The target is a response regulator transcription factor from the Terrabacteria group, possibly a single domain of it.

Target sequence: MSQILIIEDEPRIAAFLEKGLRKHGYETAIATDGAEALKMVQQESFDLLLLDLGLPVKDGWTVLKELKQTQQNVPNVIILTARADDSDRFNSVQLGAKDYITKPFRLNELISRVQSILAGQ

Starting minibinder, 66 residues: NRRRNRRNGRSEEDEDELEDEIFALFEIIYKLRRIERRKSGADAEILRRLIDRLFRIMERLLDEID

The binder lays helices 2 and 3 across a nonpolar patch formed by target I13, F16, P104 and F105. Around it, salt bridges reach target E10, R12, K19 and R106. Every structure and binding outcome here comes from computational prediction, not measurement. Each trial modifies the incumbent, the best design so far.

## Trial 1: D20I/F26V/Y30E

On helix 2, D20 pairs with target R106, F26 covers the nonpolar patch, and Y30 meets target I13 and K103. Per the model, binding falls sharply. No reliable pose emerges; shrinking one ring and swapping another for a charge probably undermines packing.

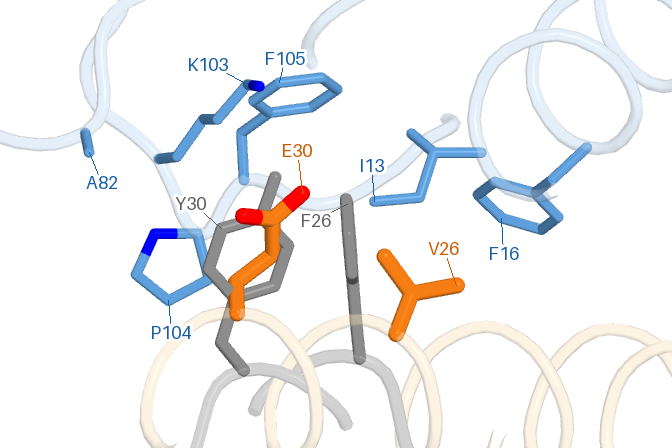
Y30E and F26V near target I13, F16, K103 and P104, with old side chains gray, new ones orange and target residues blue. These views use one predicted model apiece and draw its polar contacts as dashes; only those that persist from model to model count as bonds in the text.

## Trial 2: F55D/M58Y/D63E

On helix 3, F55 rests against target R12, I13 and F16, M58 touches target F16, and D63 pairs with target K19. Upon replacement, the complex is predicted to form far less readily. Its geometry is uncertain, but burying aspartate against nonpolar residues is plausibly costly.

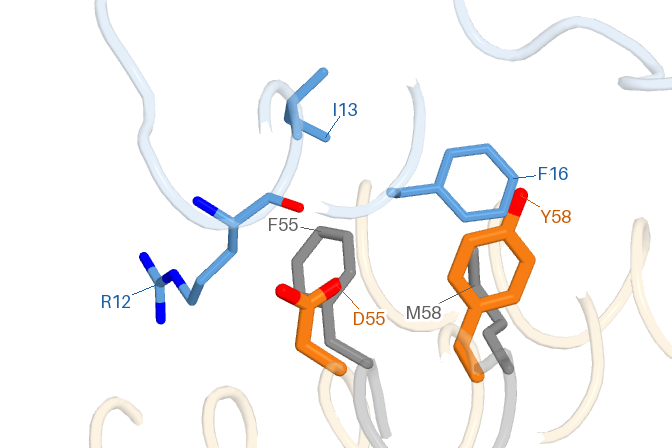
F55D and M58Y overlaid on the incumbent's pose, beside target R12, I13 and F16.

## Trial 3: I22Q/R33K/F55P

Binder I22 and F55 both contact target F16, while R33 bridges to target E10. With these replacements, predicted binding is much poorer. The binder finds no dependable placement. Proline may disrupt helix 3, and glutamine makes a nonpolar contact polar.

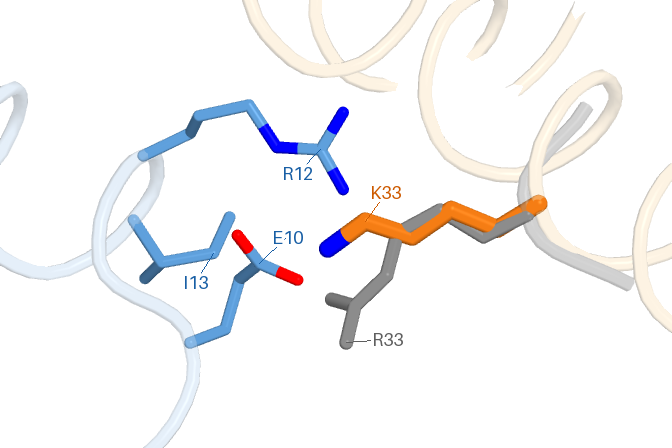
R33K overlaid on the incumbent's pose, near target E10, R12 and I13.

## Trial 4: F23M/E27A/L62V

Binder F23 lies along target P104, F105 and R106, E27 touches target P104, and L62 meets target K19, K23 and L107. Modelled binding drops steeply, leaving no trustworthy pose. Smaller side chains may leave gaps under both helices.

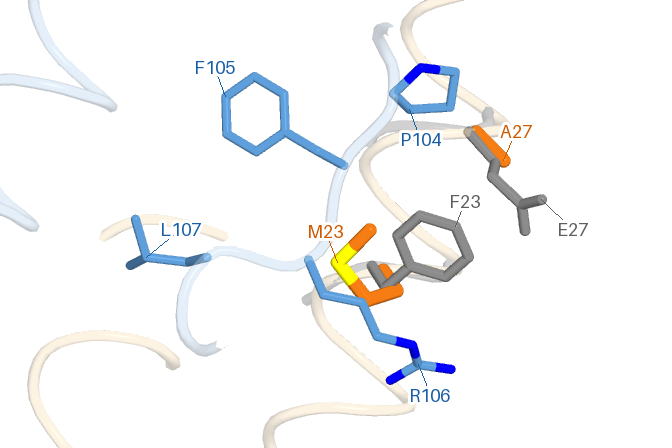
F23M and E27A overlaid on the incumbent's pose, along target P104 to L107.

## Trial 5: E19L/I51T

Binder E19 hydrogen-bonds to target N108, and I51 grazes target R12. The predicted complex forms much less readily and has no clear arrangement. These modest original contacts do not explain so large a loss.

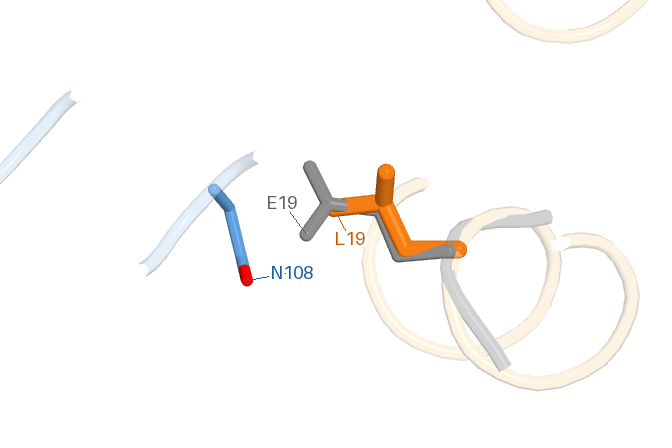
E19L overlaid on the incumbent's pose, beside target N108.

## Trial 6: D20P/D63E

Binder D20 and D63 form salt bridges with target R106 and K19, respectively. If both are replaced, binding is expected to be poorer. Neither new residue holds a contact, and binder I65 loses its backbone hydrogen bond to target K23. New bridges from binder R33 to target E8 and D9, and from binder R37 to target D9, apparently fail to compensate.

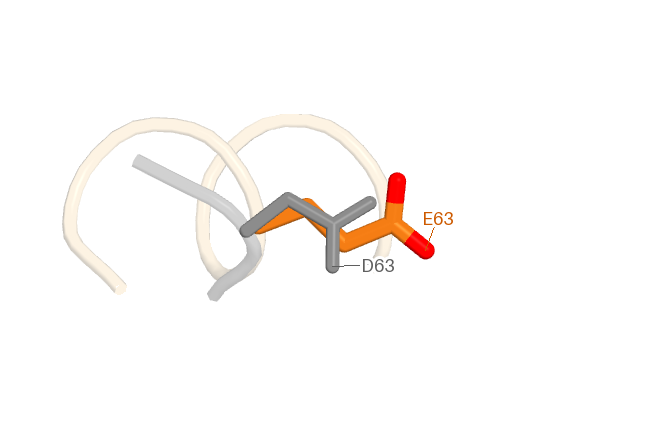
D63E, with the old binder overlaid on the new pose and no target residue close enough to draw.

## Trial 7: F23L/F55T/E59Q

Binder F23 and F55 flank the nonpolar patch, and E59 leans on target K19. Per the model, binding moves far downward. No pose is reliable, possibly because two broad aromatic surfaces disappear together.

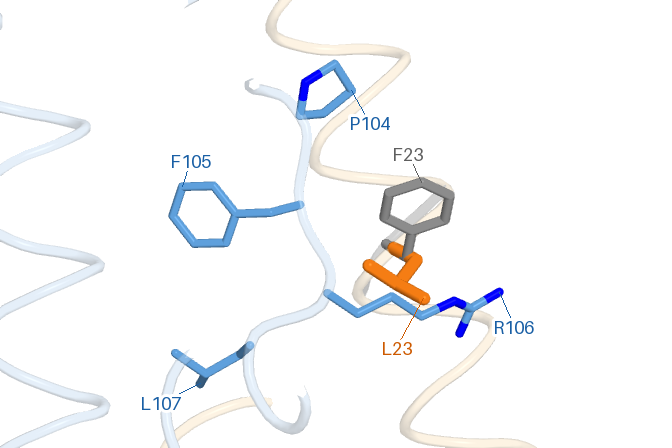
F23L overlaid on the incumbent's pose, along target P104 to L107.

## Trial 8: N5K/E19Y

N5, on helix 1, has no lasting target contact; E19 hydrogen-bonds to target N108. Upon replacement, the modelled complex forms less readily. The pose shifts, and Y19 meets target K19, G20, K23 and L107, hydrogen-bonding to the K19 backbone. Binder D66 takes over D63's bridge to target K19, while binder R33 loses packing and I65 its hydrogen bond. This rearrangement may cost more than it gains.

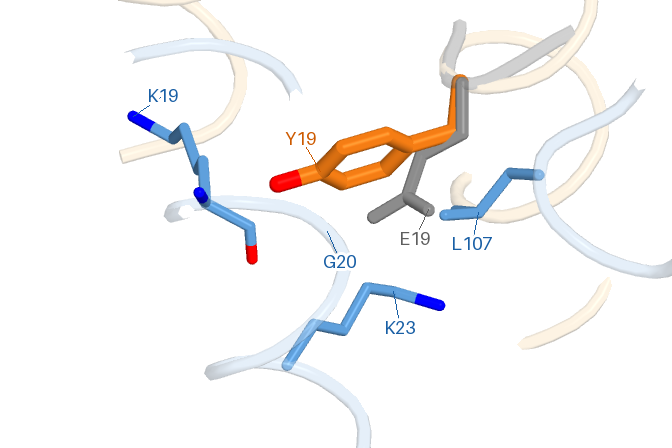
E19Y near target K19, G20, K23 and L107, with the old binder overlaid on the new pose.

## Trial 9: E19L/I51D/I65D

Binder E19 contacts target N108, I51 skims target R12, and I65, in the terminal loop, has a backbone hydrogen bond to target K23. With these changes, binding is expected to be far poorer, and the pose is unresolved. As in trial 5, E19L cannot be separated from the loss of I51.

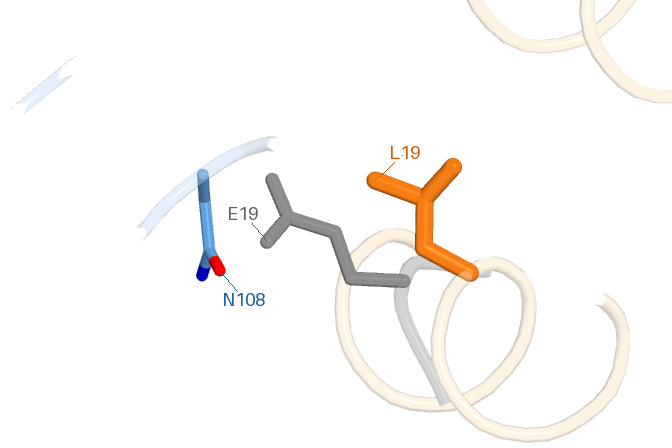
E19L superimposed on the incumbent's pose, next to target N108.

## Trial 10: F26R/E27W

Binder F26 spans target I13, F16, P104 and F105, with E27 alongside target P104. Computed binding declines heavily, without a credible pose. Arginine probably suits this nonpolar centre poorly, and tryptophan may crowd its edge.

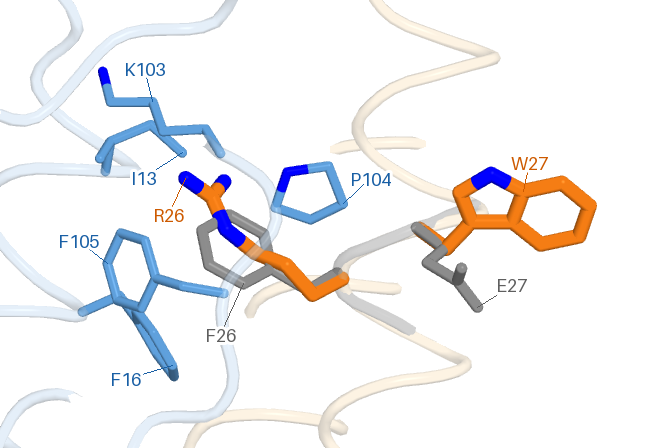
F26R and E27W overlaid on the incumbent's pose, near target I13, F16, P104 and F105.

## Trial 11: F23Y/E59L

Binder F23 sits on target P104, F105 and R106, and E59 on target K19. Upon replacement, the complex is predicted to form far more readily, and this variant becomes the incumbent.

Y23 keeps the ring's contacts, L59 reaches target F16, and binder D63 adds packing against target K19. Leucine plausibly extends the nonpolar interface, though neither replacement is tested alone.

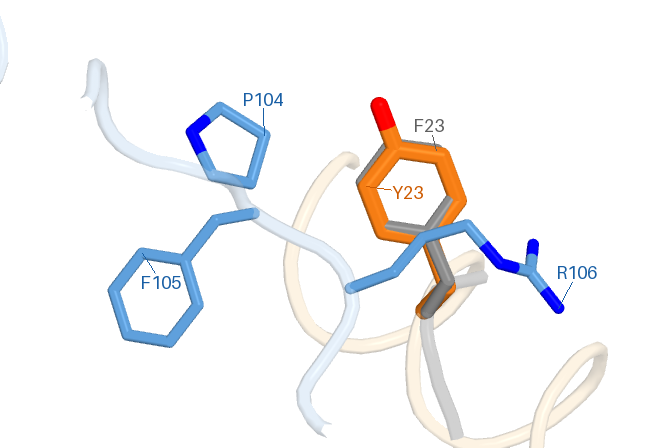
F23Y against target P104, F105 and R106.

## Trial 12: E19M/Y23K/L62H

Binder E19 touches target N108, Y23 lines the target's P104 to R106 loop, and L62 nestles among target F16, K19, K23 and L107. If all three change, predicted binding is much poorer. Placement is uncertain; lysine may repel target R106, and histidine may fit leucine's site badly.

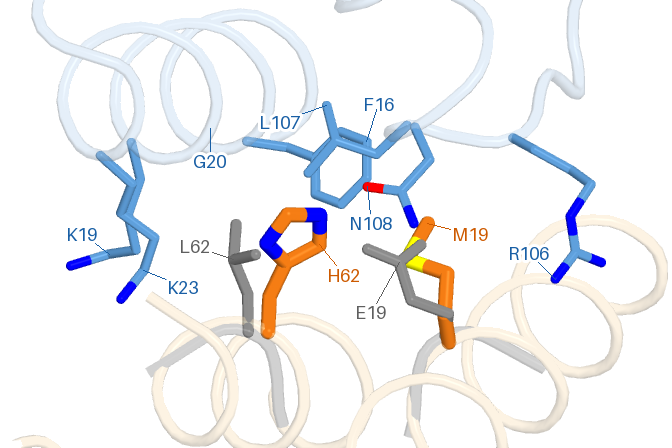
L62H and E19M overlaid on the incumbent's pose, near target F16, K19, K23, L107 and N108.

## Trial 13: D20N/D52K/D63R

These binder aspartates pair with target R106, R12 and K19, respectively. Per the model, binding falls far below the incumbent's. N20 still hydrogen-bonds to target R106, but K52 only brushes target R12, and R63 puts positive charge beside target K19. Lost charge complementarity is the likely cause.

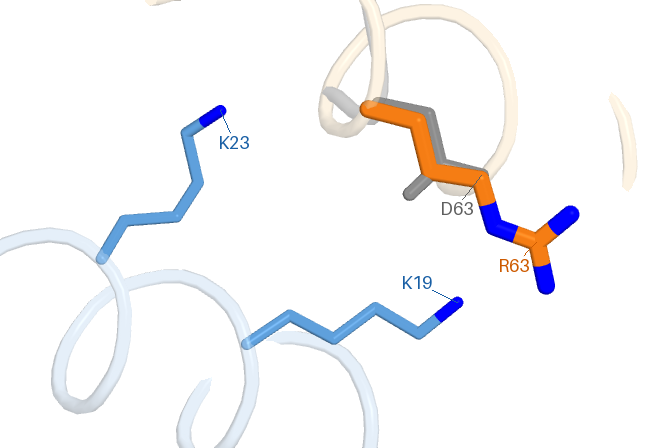
D63R near target K19 and K23.

## Trial 14: E19N/E27Y/M58Y

Binder E19, E27 and M58 rest on target N108, P104 and F16, respectively. After replacement, the computed complex forms far less readily. There is no dependable pose, so crowding by the tyrosines is only a guess.

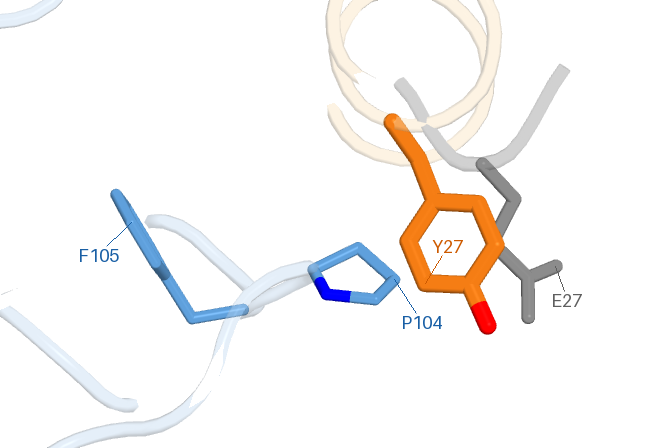
E27Y beside target P104 and F105.

## Trial 15: Y30M/R33M

Binder Y30 contacts target I13, A82 and K103, and R33 pairs with target E10. With two methionines, binding is expected to be comparable, so the incumbent stays. M30 lies against target K103 and P104, M33 against target E10 and I13, and binder E36 gains a bridge to target R12. These may offset the lost bridge and binder F26's lost contact with target I13.

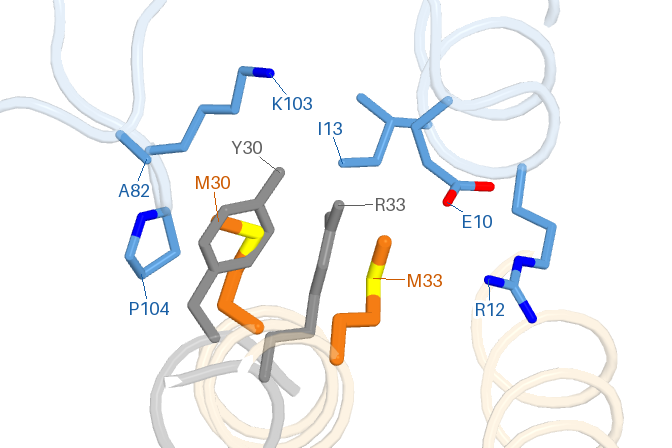
Y30M and R33M near target E10, I13, A82, K103 and P104.

## Trial 16: E19Y/I29A/Y30M

On helix 2, E19 touches target N108, I29 has no persistent target contact, and Y30 meets target I13, A82 and K103. Modelled binding moves upward, and all three replacements join the incumbent.

Y19 rests on target L107 and N108, M30 on target K103 and P104, and A29 stays out of contact. Binder I51 now settles against target R12, although R33 also nears that like charge. Broader packing may explain the gain. E19Y appeared in a loss in trial 8 and Y30M in a tie in trial 15, so neither earns sole credit.

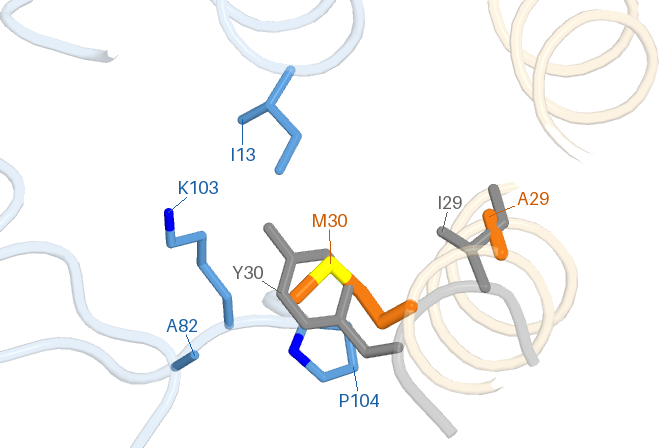
Y30M and I29A near target I13, A82, K103 and P104.

## Trial 17: R33L/I65V

Binder R33 bridges to target E10 while lying near target R12; I65 touches target K23. Upon replacement, the predicted complex forms about as readily, and the incumbent stands. L33 contacts target E10 and I13, and V65 keeps the backbone hydrogen bond to target K23. Binder E36 and R48 engage target R12, perhaps balancing the lost bridge.

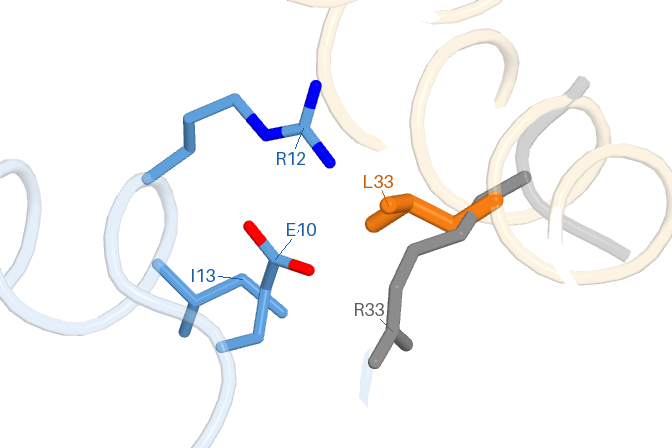
R33L near target E10, R12 and I13.

## Trial 18: S11T/E27Q/R48D

Binder S11 sits in a loop without stable target contact, E27 touches target P104, and R48 grazes target R12. If these are replaced, predicted binding is similar, and nothing carries forward. T11 stays unengaged, and Q27 retains the contact, suggesting its charge is dispensable. D48 gains a salt bridge and backbone hydrogen bond to target R12, without evident net benefit.

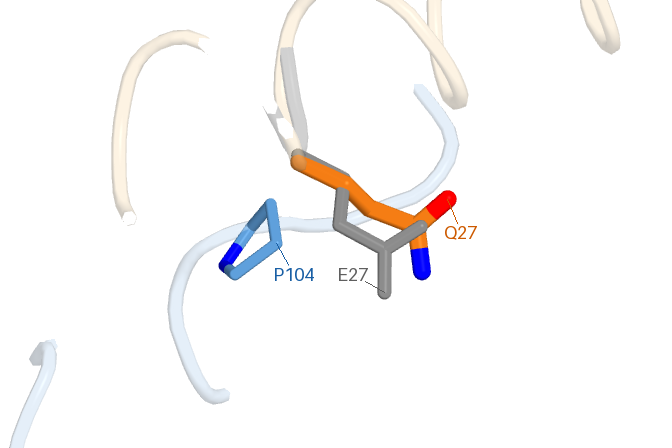
E27Q beside target P104.

## Trial 19: Y23M/D52Q/M58V

Binder Y23 covers target P104 to R106, D52 pairs with target R12, and M58 touches target F16. Per the model, binding drops sharply, with no convincing pose. Losing a ring, a charge and side-chain reach together probably removes too much support.

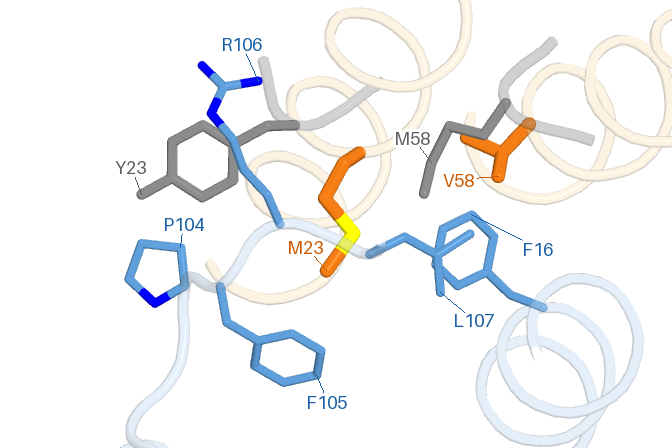
Y23M and M58V overlaid on the incumbent's pose, near target F16 and P104 to L107.

## The resulting design

The best design comes from trial 16 and carries E19Y/F23Y/I29A/Y30M/E59L. Its interface is confidently modelled, and its predicted binding is far better than the starting design's.

Final sequence: NRRRNRRNGRSEEDEDELYDEIYALFEIAMKLRRIERRKSGADAEILRRLIDRLFRIMLRLLDEID

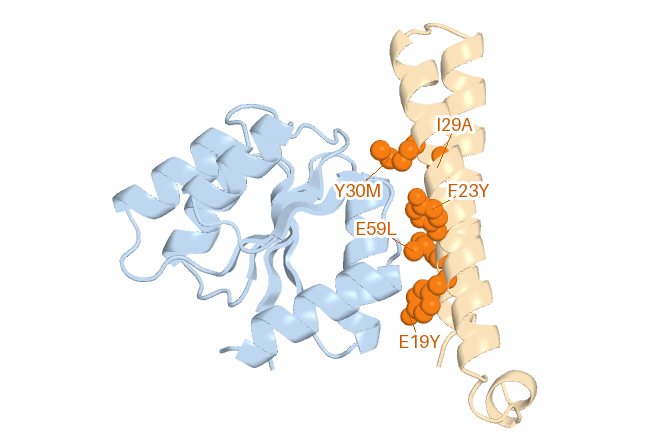
The final complex, with the target pale blue, the binder pale orange and side chains that differ from the start as orange spheres.

## What this target wants

The predictions favor broad nonpolar coverage of target I13, F16, P104 and F105. The binder supplies aromatic rings at 23, 26 and 55, supported by nonpolar side chains at 22, 58, 59 and 62. Tyrosine at 19 and methionine at 30, together with alanine at 29, suit the edges.

Around this centre, the predictions favor aspartates at binder 20, 52 and 63, facing target R106, R12 and K19. Binder position 33 seems more permissive, accepting arginine, methionine or leucine in the combinations tried.

The changes to avoid appear to be shrinking or charging the central rings, putting proline in the interface helices, and setting positive side chains against the target's basic rim. Every trial combines replacements, so these preferences for individual positions remain inferences.